Designing a minibinder against a bacterial DNA gyrase inhibitor

The target is a bacterial protein that inhibits DNA gyrase. Its site combines helices, strands and loops, with hydrophobic side chains lying alongside charged ones.

Target sequence: MRPQTVAVIEFKETRLAIMEHRGDPLMLDESIRRFIEWRRKNHLSPSVSATFNILYGDPRETPPENFRIDICAAVTQEMSDPEYGIVTGIIPSGRCAVLRHLGTDESLGESIQQLCTEWLPLSGEQRREFPVFLQRVHFSPEAGETESVTDIYLPIA

The binder has 63 residues, and its two helices both meet the target.

Starting binder: DDEEDRERAWRKIWALMFILLGIRQAMWDDDDDDDGRRSRRYRRILREFRRALRNYQRRFRRQ

Predicted starting complex, target first:
């Protein structure tokens, strides 16, 4: 089912443990692996620690060598860990436009584009400096299933 | 023509990246994948991602 409405909500400030992945996208797998290993070590399962990804740059305009993504988990305290490259940060409070993406991650980029380049210009809203971020709300236990839920957040003024 | 091809190639790279992020984060404590189906899918997508990215760099990289 395609027709999803964009909602504007007040996002509550959220503290994060962050693995910053910068540069070579070919090494993304290693960053993800190390982050999951760190989460397991710290008992931060997805059921008790929300999963976020912070996206730097527009997929259509950001060349691979400028690639950056922050791999994040919600935490309730400072949890920096230099051995794993984990820093602590926040998603600031504020208004966000939210689009719920239902289905496979293959089309996730299209939903992000819809929110940022189609909805935003017609909305009368103005984008804030903080990047687009995702919350991975639910993953289907079946590989490749279309029932996954990802919320796309666009911070607005 | 070449710019349109560049955009299509780059969109594919981002789609594969999102799939990798999704699958890996979903593989937290899941022993339910008895025959390794999720792991095999992840490795296949990873190979495809690497190929797409290297092809992009070879064809469209501006140096």

All structures and binding effects here are computed predictions, not experimental findings. Each mutant is built on and compared with the reference, the best design so far. Mutations are always in the binder, and their contact partners belong to the target.

1. G22I places a branched side chain in helix 1, where glycine only brushes D105, R136 and F139. The mutant is predicted to bind less avidly than the reference, here the starting design. I22 rests against D105, L108 and R136, but putting hydrophobic bulk beside charged groups may cost more than these contacts return.

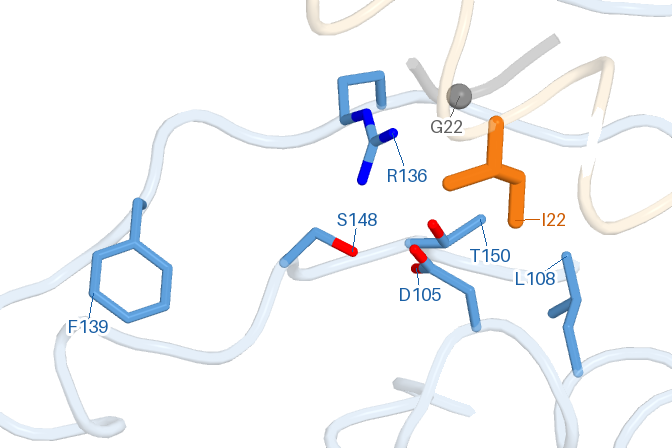
G22I near target D105, L108 and R136, with the old side chain gray, the new one orange and target residues blue. Here and below, any dashes link polar atoms that lie close in one sampled model; the text follows the consensus of the predictions, so the two can differ.

2. F18L shrinks a helix 1 residue that lies against L55, L108, G109, I112 and L134. Per the model, this probably leaves affinity unchanged, and the reference stays. L18 keeps only L55, while binder L21 gains N53 and I69, which may compensate.

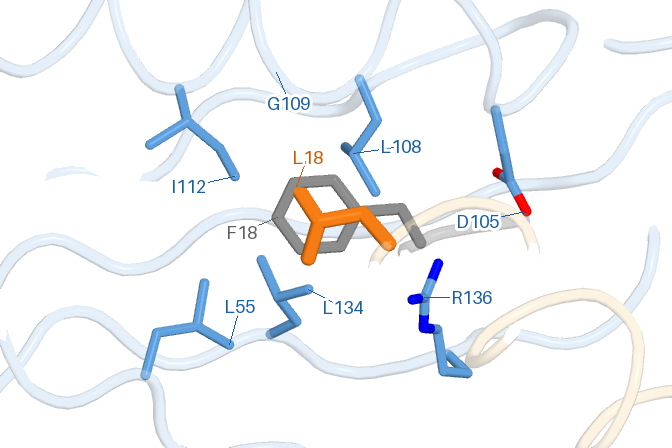
F18L with target L55, L108, I112 and L134.

3. W28Y changes the ring at the end of helix 1, which touches I36, R39, R40, L44, S45 and P46 and makes a backbone hydrogen bond to R40. Next to the reference, the mutant is predicted to bind equally well and is not kept. Y28 loses I36 and the R40 bond but hydrogen-bonds to the S45 backbone. Either ring seems to cover this patch adequately.

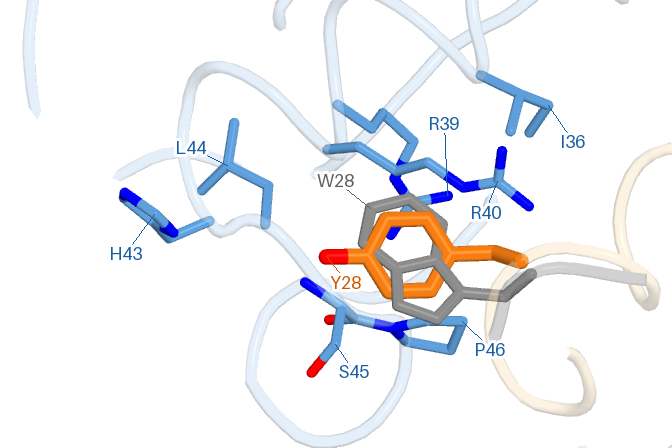
W28Y with target R39, R40, L44, S45 and P46.

4. M27E adds a negative charge in helix 1, where methionine makes only a backbone hydrogen bond to R40. The mutant is expected to bind about as well as the reference, which stands. E27 merely grazes I36 and R40 and forms no salt bridge, so this side chain probably contributes little.

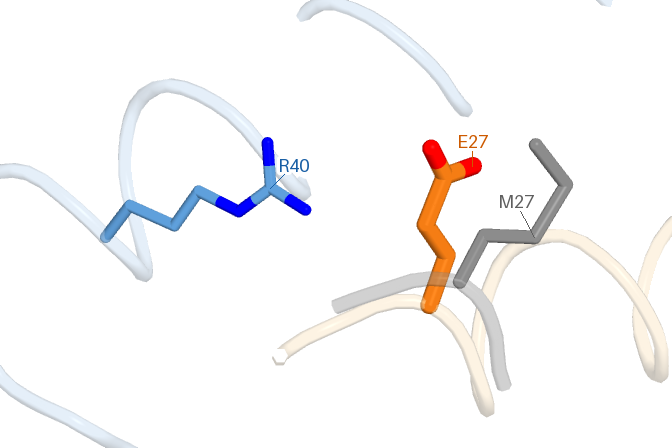
M27E beside target R40.

5. A26R lengthens a helix 1 residue whose methyl group touches F139. Per the model, this probably boosts affinity, and the mutant becomes the reference. R26 forms a salt bridge with D105 and hydrogen-bonds to S148, T150 and the backbones of V137 and V149. This network apparently outweighs the repulsion expected from lying against R136.

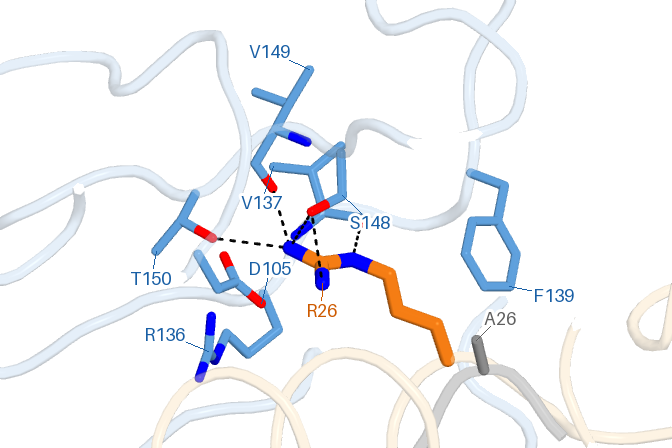
A26R among target D105, R136, V137, S148, V149 and T150.

6. R37M removes a charge from a helix 2 position with no lasting target contact. Next to the reference, the mutant is predicted to bind worse and is dropped. M37 makes no steady contact either. Binder R26 loses its bond to T150, but the contacts offer no clear explanation.

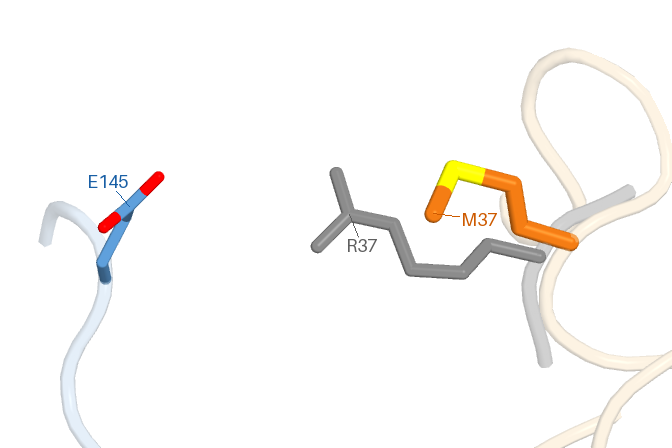
R37M with target E145.

7. F18H, L21A and R37D come together. In helix 1, F18 touches L55, P59, L108 and I112, and L21 touches I32, I69 and I71; R37 stays clear of the target. The mutant is expected to bind far less avidly than the reference. H18 keeps L55 and a backbone bond to R136, A21 scarcely reaches the target, and D37 remains unengaged. Lost hydrophobic burial is a plausible cause, though no single mutation can be blamed.

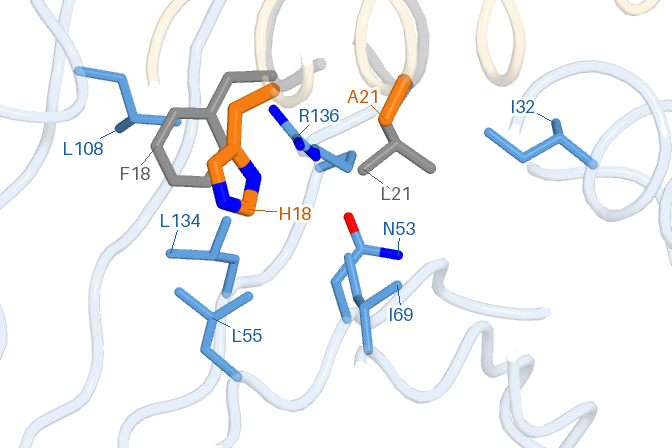
F18H and L21A with target I32, L55, I69 and L108.

8. W14S, R26W and D32Y change both helix 1 and the loop. W14 touches P59, T62 and F67, R26 holds its polar network, and D32 skims H138. Per the model, the combination probably lowers affinity, so the reference stays. S14 retains just a hydrogen bond to the P59 backbone, W26 lies against P46 and the stretch from R136 to F139, and Y32 meets P141. The new ring contacts seem not to repay the loss of W14's bulk and R26's bonds.

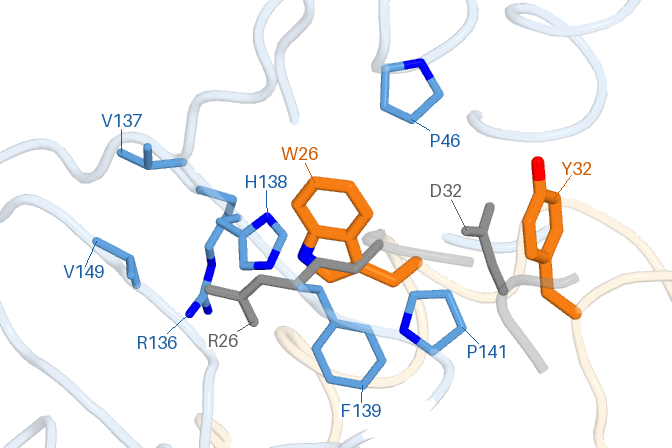
R26W and D32Y with target P46, R136, H138, F139 and P141.

9. G22V, Q25H and M27R all fall in helix 1. Q25 touches T51 and hydrogen-bonds to N53, while G22 lightly meets D105 and R136, and M27 grazes R40. Next to the reference, the mutant is predicted to bind far worse and is discarded. It cannot be placed reliably on the target, so its contacts are unknown. Crowding at position 22 would agree with G22I, but that is conjecture.

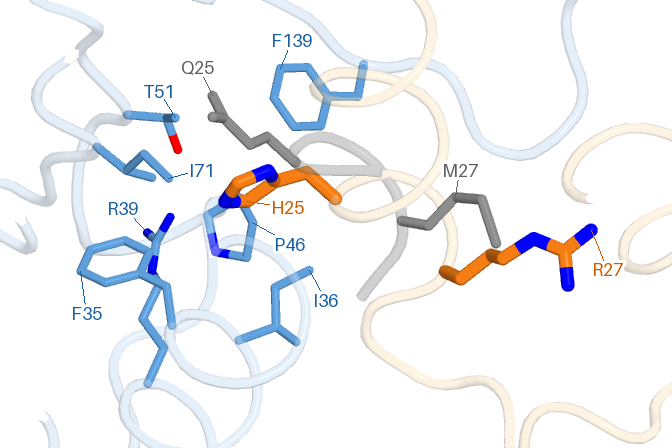
Q25H and M27R with target I36, R39, P46 and T51.

10. I13L, R26E and Q57S alter a helix 1 contact with P64, the partner of D105, and an unengaged helix 2 position, respectively. The mutant is predicted to bind far less avidly than the reference. L13 and S57 make no steady contact, and E26 only brushes S148. Charge reversal is the leading suspect, since glutamate should repel D105 and cannot donate arginine's hydrogen bonds, but it is not tested alone.

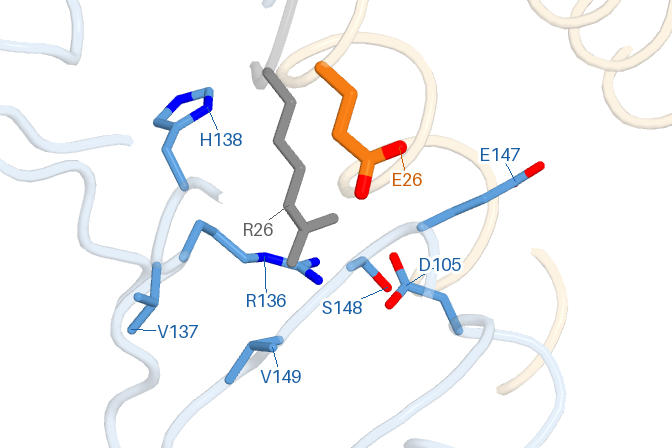
R26E with target D105, R136 and S148.

11. G22D, Q25A and D32Q replace the glycine near D105 and R136, the glutamine bonded to N53, and the loop residue skimming H138. Per the model, they probably lower affinity, and none is kept. D22 forms a salt bridge with R136 and bonds to S148, but sits against the like-charged D105, which binder R26 no longer pairs with. A25 loses the N53 bond, and Q32 has no steady partner. The new salt bridge may thus come at the expense of existing bonds.

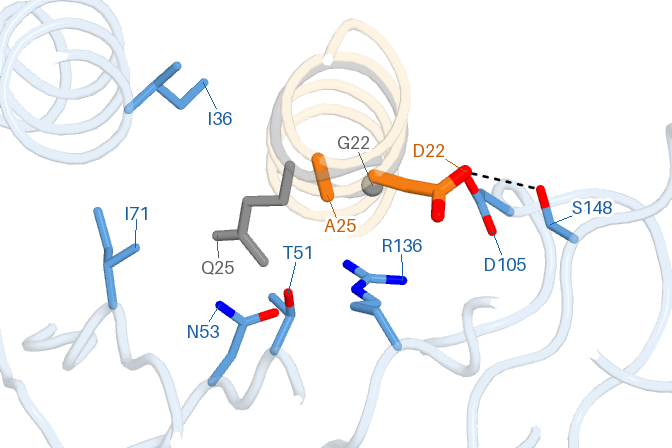
Q25A and G22D with target T51, N53, D105, R136 and S148.

12. R24V, R37K and L46R span both helices. R24 touches I32 and lies near R40, R37 has no steady partner, and L46 touches D29. Next to the reference, the mutant is predicted to bind far worse and is set aside. V24 keeps I32, K37 stays unengaged, and R46 pairs with D29 but approaches the like-charged R33. That repulsion may contribute, though the contacts hardly explain so large a drop.

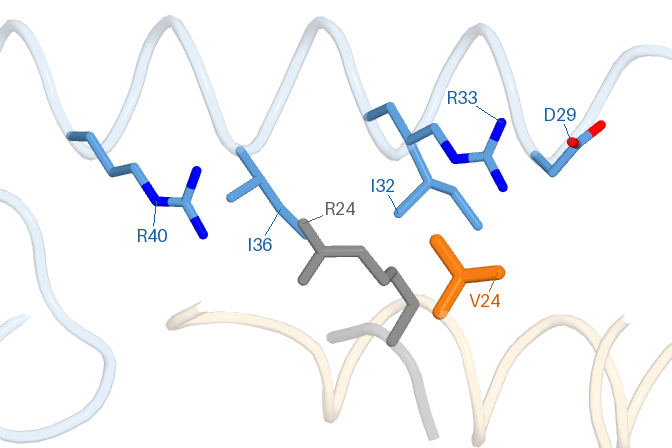
R24V with target D29, I32, R33 and R40.

13. L21E puts a charge in helix 1 where leucine lies against I32, I69 and I71. The mutant is expected to bind less avidly than the reference, which stands. E21 keeps I32 and forms a salt bridge with R136, but leaves I69 and I71. The ion pair probably cannot repay the cost of bringing a carboxylate into a hydrophobic patch.

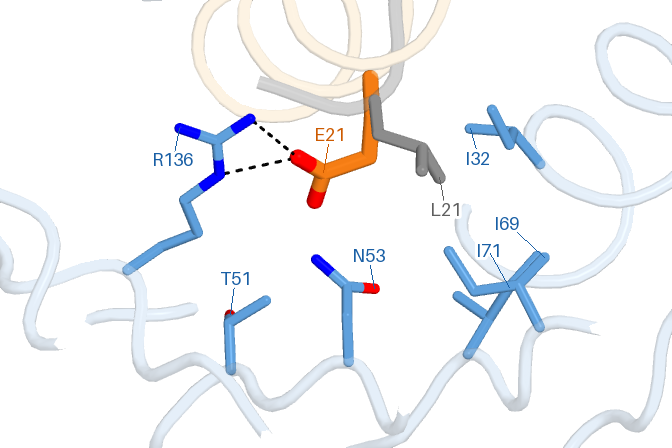
L21E with target I32, I69, I71 and R136.

14. F18L returns, now alongside R26, in a reference where F18 touches L55, P59, L108 and I112 and makes a backbone bond to R136. Per the model, it probably boosts affinity, and the mutant becomes the reference. L18 keeps L55, L108 and the backbone bond, while binder M17 gains I69. The smaller side chain may let the helix settle better once R26 anchors it. The same mutation was neutral in mutant 2, so context matters.

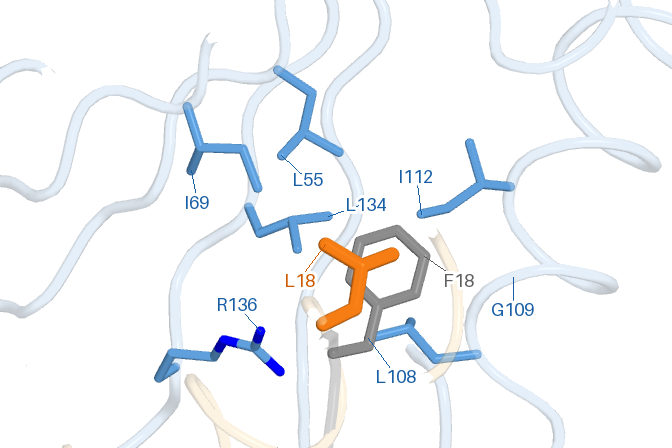
F18L with target L55, I69, L108 and R136.

15. W28Y, D31G and L53Y come together. W28 covers R39, R40 and L44 through P46, D31 in the loop has no steady partner, and L53 in helix 2 touches P25 and L26. Next to the reference, the mutant is predicted to bind better, and all three mutations are carried forward. Y28 covers the same patch without the backbone bond to R40, G31 stays unengaged, and Y53 additionally reaches P64. W28Y was neutral earlier, so the larger side chain at 53 or a more flexible loop may be responsible, but neither is isolated.

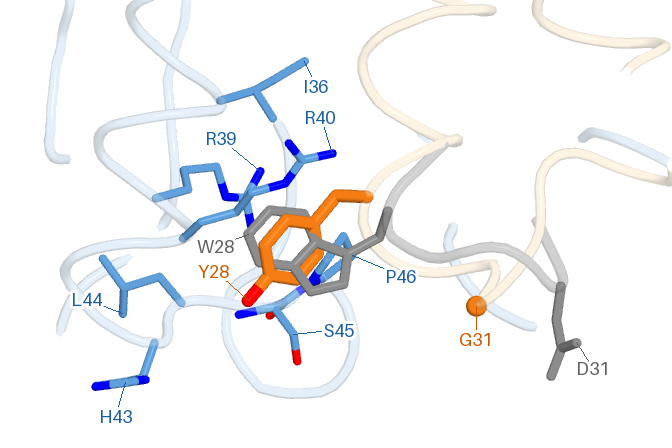
W28Y and D31G with target R39, R40, L44, S45 and P46.

16. L46V shortens the helix 2 residue that touches D29. The mutant is predicted to bind less avidly than the reference and is dropped. V46 makes no steady target contact. Valine is presumably too short here, and its branching near the backbone suits a helix less well than leucine does.

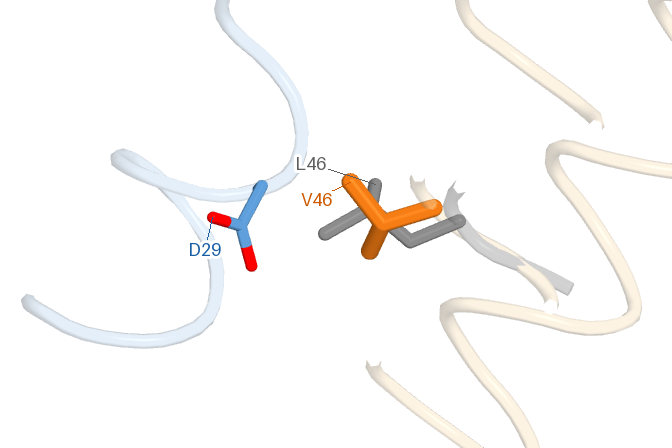
L46V beside target D29.

17. W14F, G22N and Y42K are combined. W14 touches P59, F67 and I112, G22 brushes D105 and R136, and Y42 in helix 2 hydrogen-bonds to D29. Per the model, the set probably lowers affinity, so the reference stays. F14 keeps the same partners, whereas K42 only grazes D29. N22 bonds to D105 and S148, while binder R26 loses its salt bridge. As in mutant 11, a polar residue at 22 may compete with R26, though Y42K could also contribute.

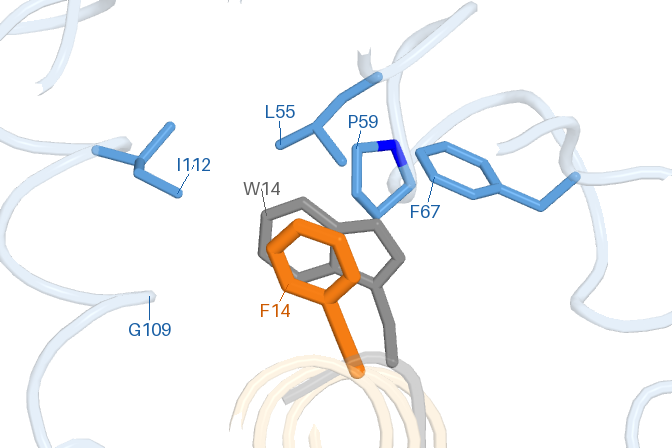
W14F with target P59, F67 and I112.

The best design overall is mutant 15, carrying F18L, A26R, W28Y, D31G and L53Y. Its interface is modelled with confidence, and it is predicted to bind far better than the starting design.

Final binder: DDEEDRERAWRKIWALMLILLGIRQRMYDDGDDDDGRRSRRYRRILREFRRAYRNYQRRFRRQ

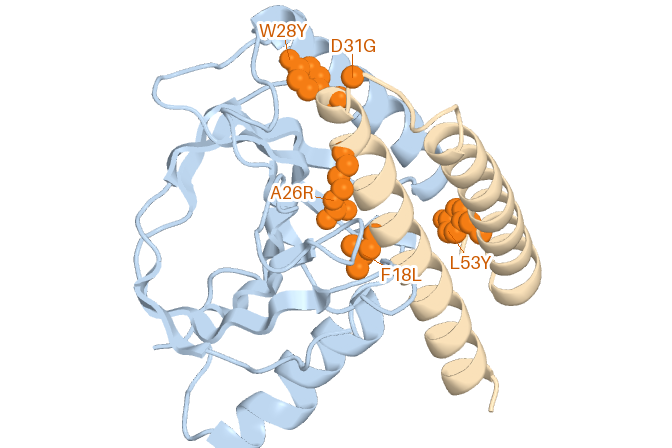
The final complex, with the target pale blue, the binder pale orange and side chains that differ from the start as orange spheres.

The predictions favor a hydrophobic face on binder helix 1. Aromatic W10 and W14 lie by target P59 and F67, M17 by L28 and F67, leucine at 18 by L55 and L108, and leucine at 21 by I32, I69 and I71. Beside this face, they favor arginine at 26 to pair with target D105 and bond around V149 and T150. Q25 supplies a hydrogen bond to N53, and either tyrosine or tryptophan at 28 covers the patch from R39 to P46. On helix 2, Y42 and L46 meet target D29, while F49 and Y53 cover P25 and L26, although only position 46 is tested alone.

The predictions argue against a charge at 21, a shorter residue at 46 and replacing R26. Position 22 is best left as glycine and 37 as arginine, since every mutant altering either fares worse, mostly in combination with other changes. Above all, they disfavor gaining a salt bridge at the cost of hydrophobic burial or an established polar network.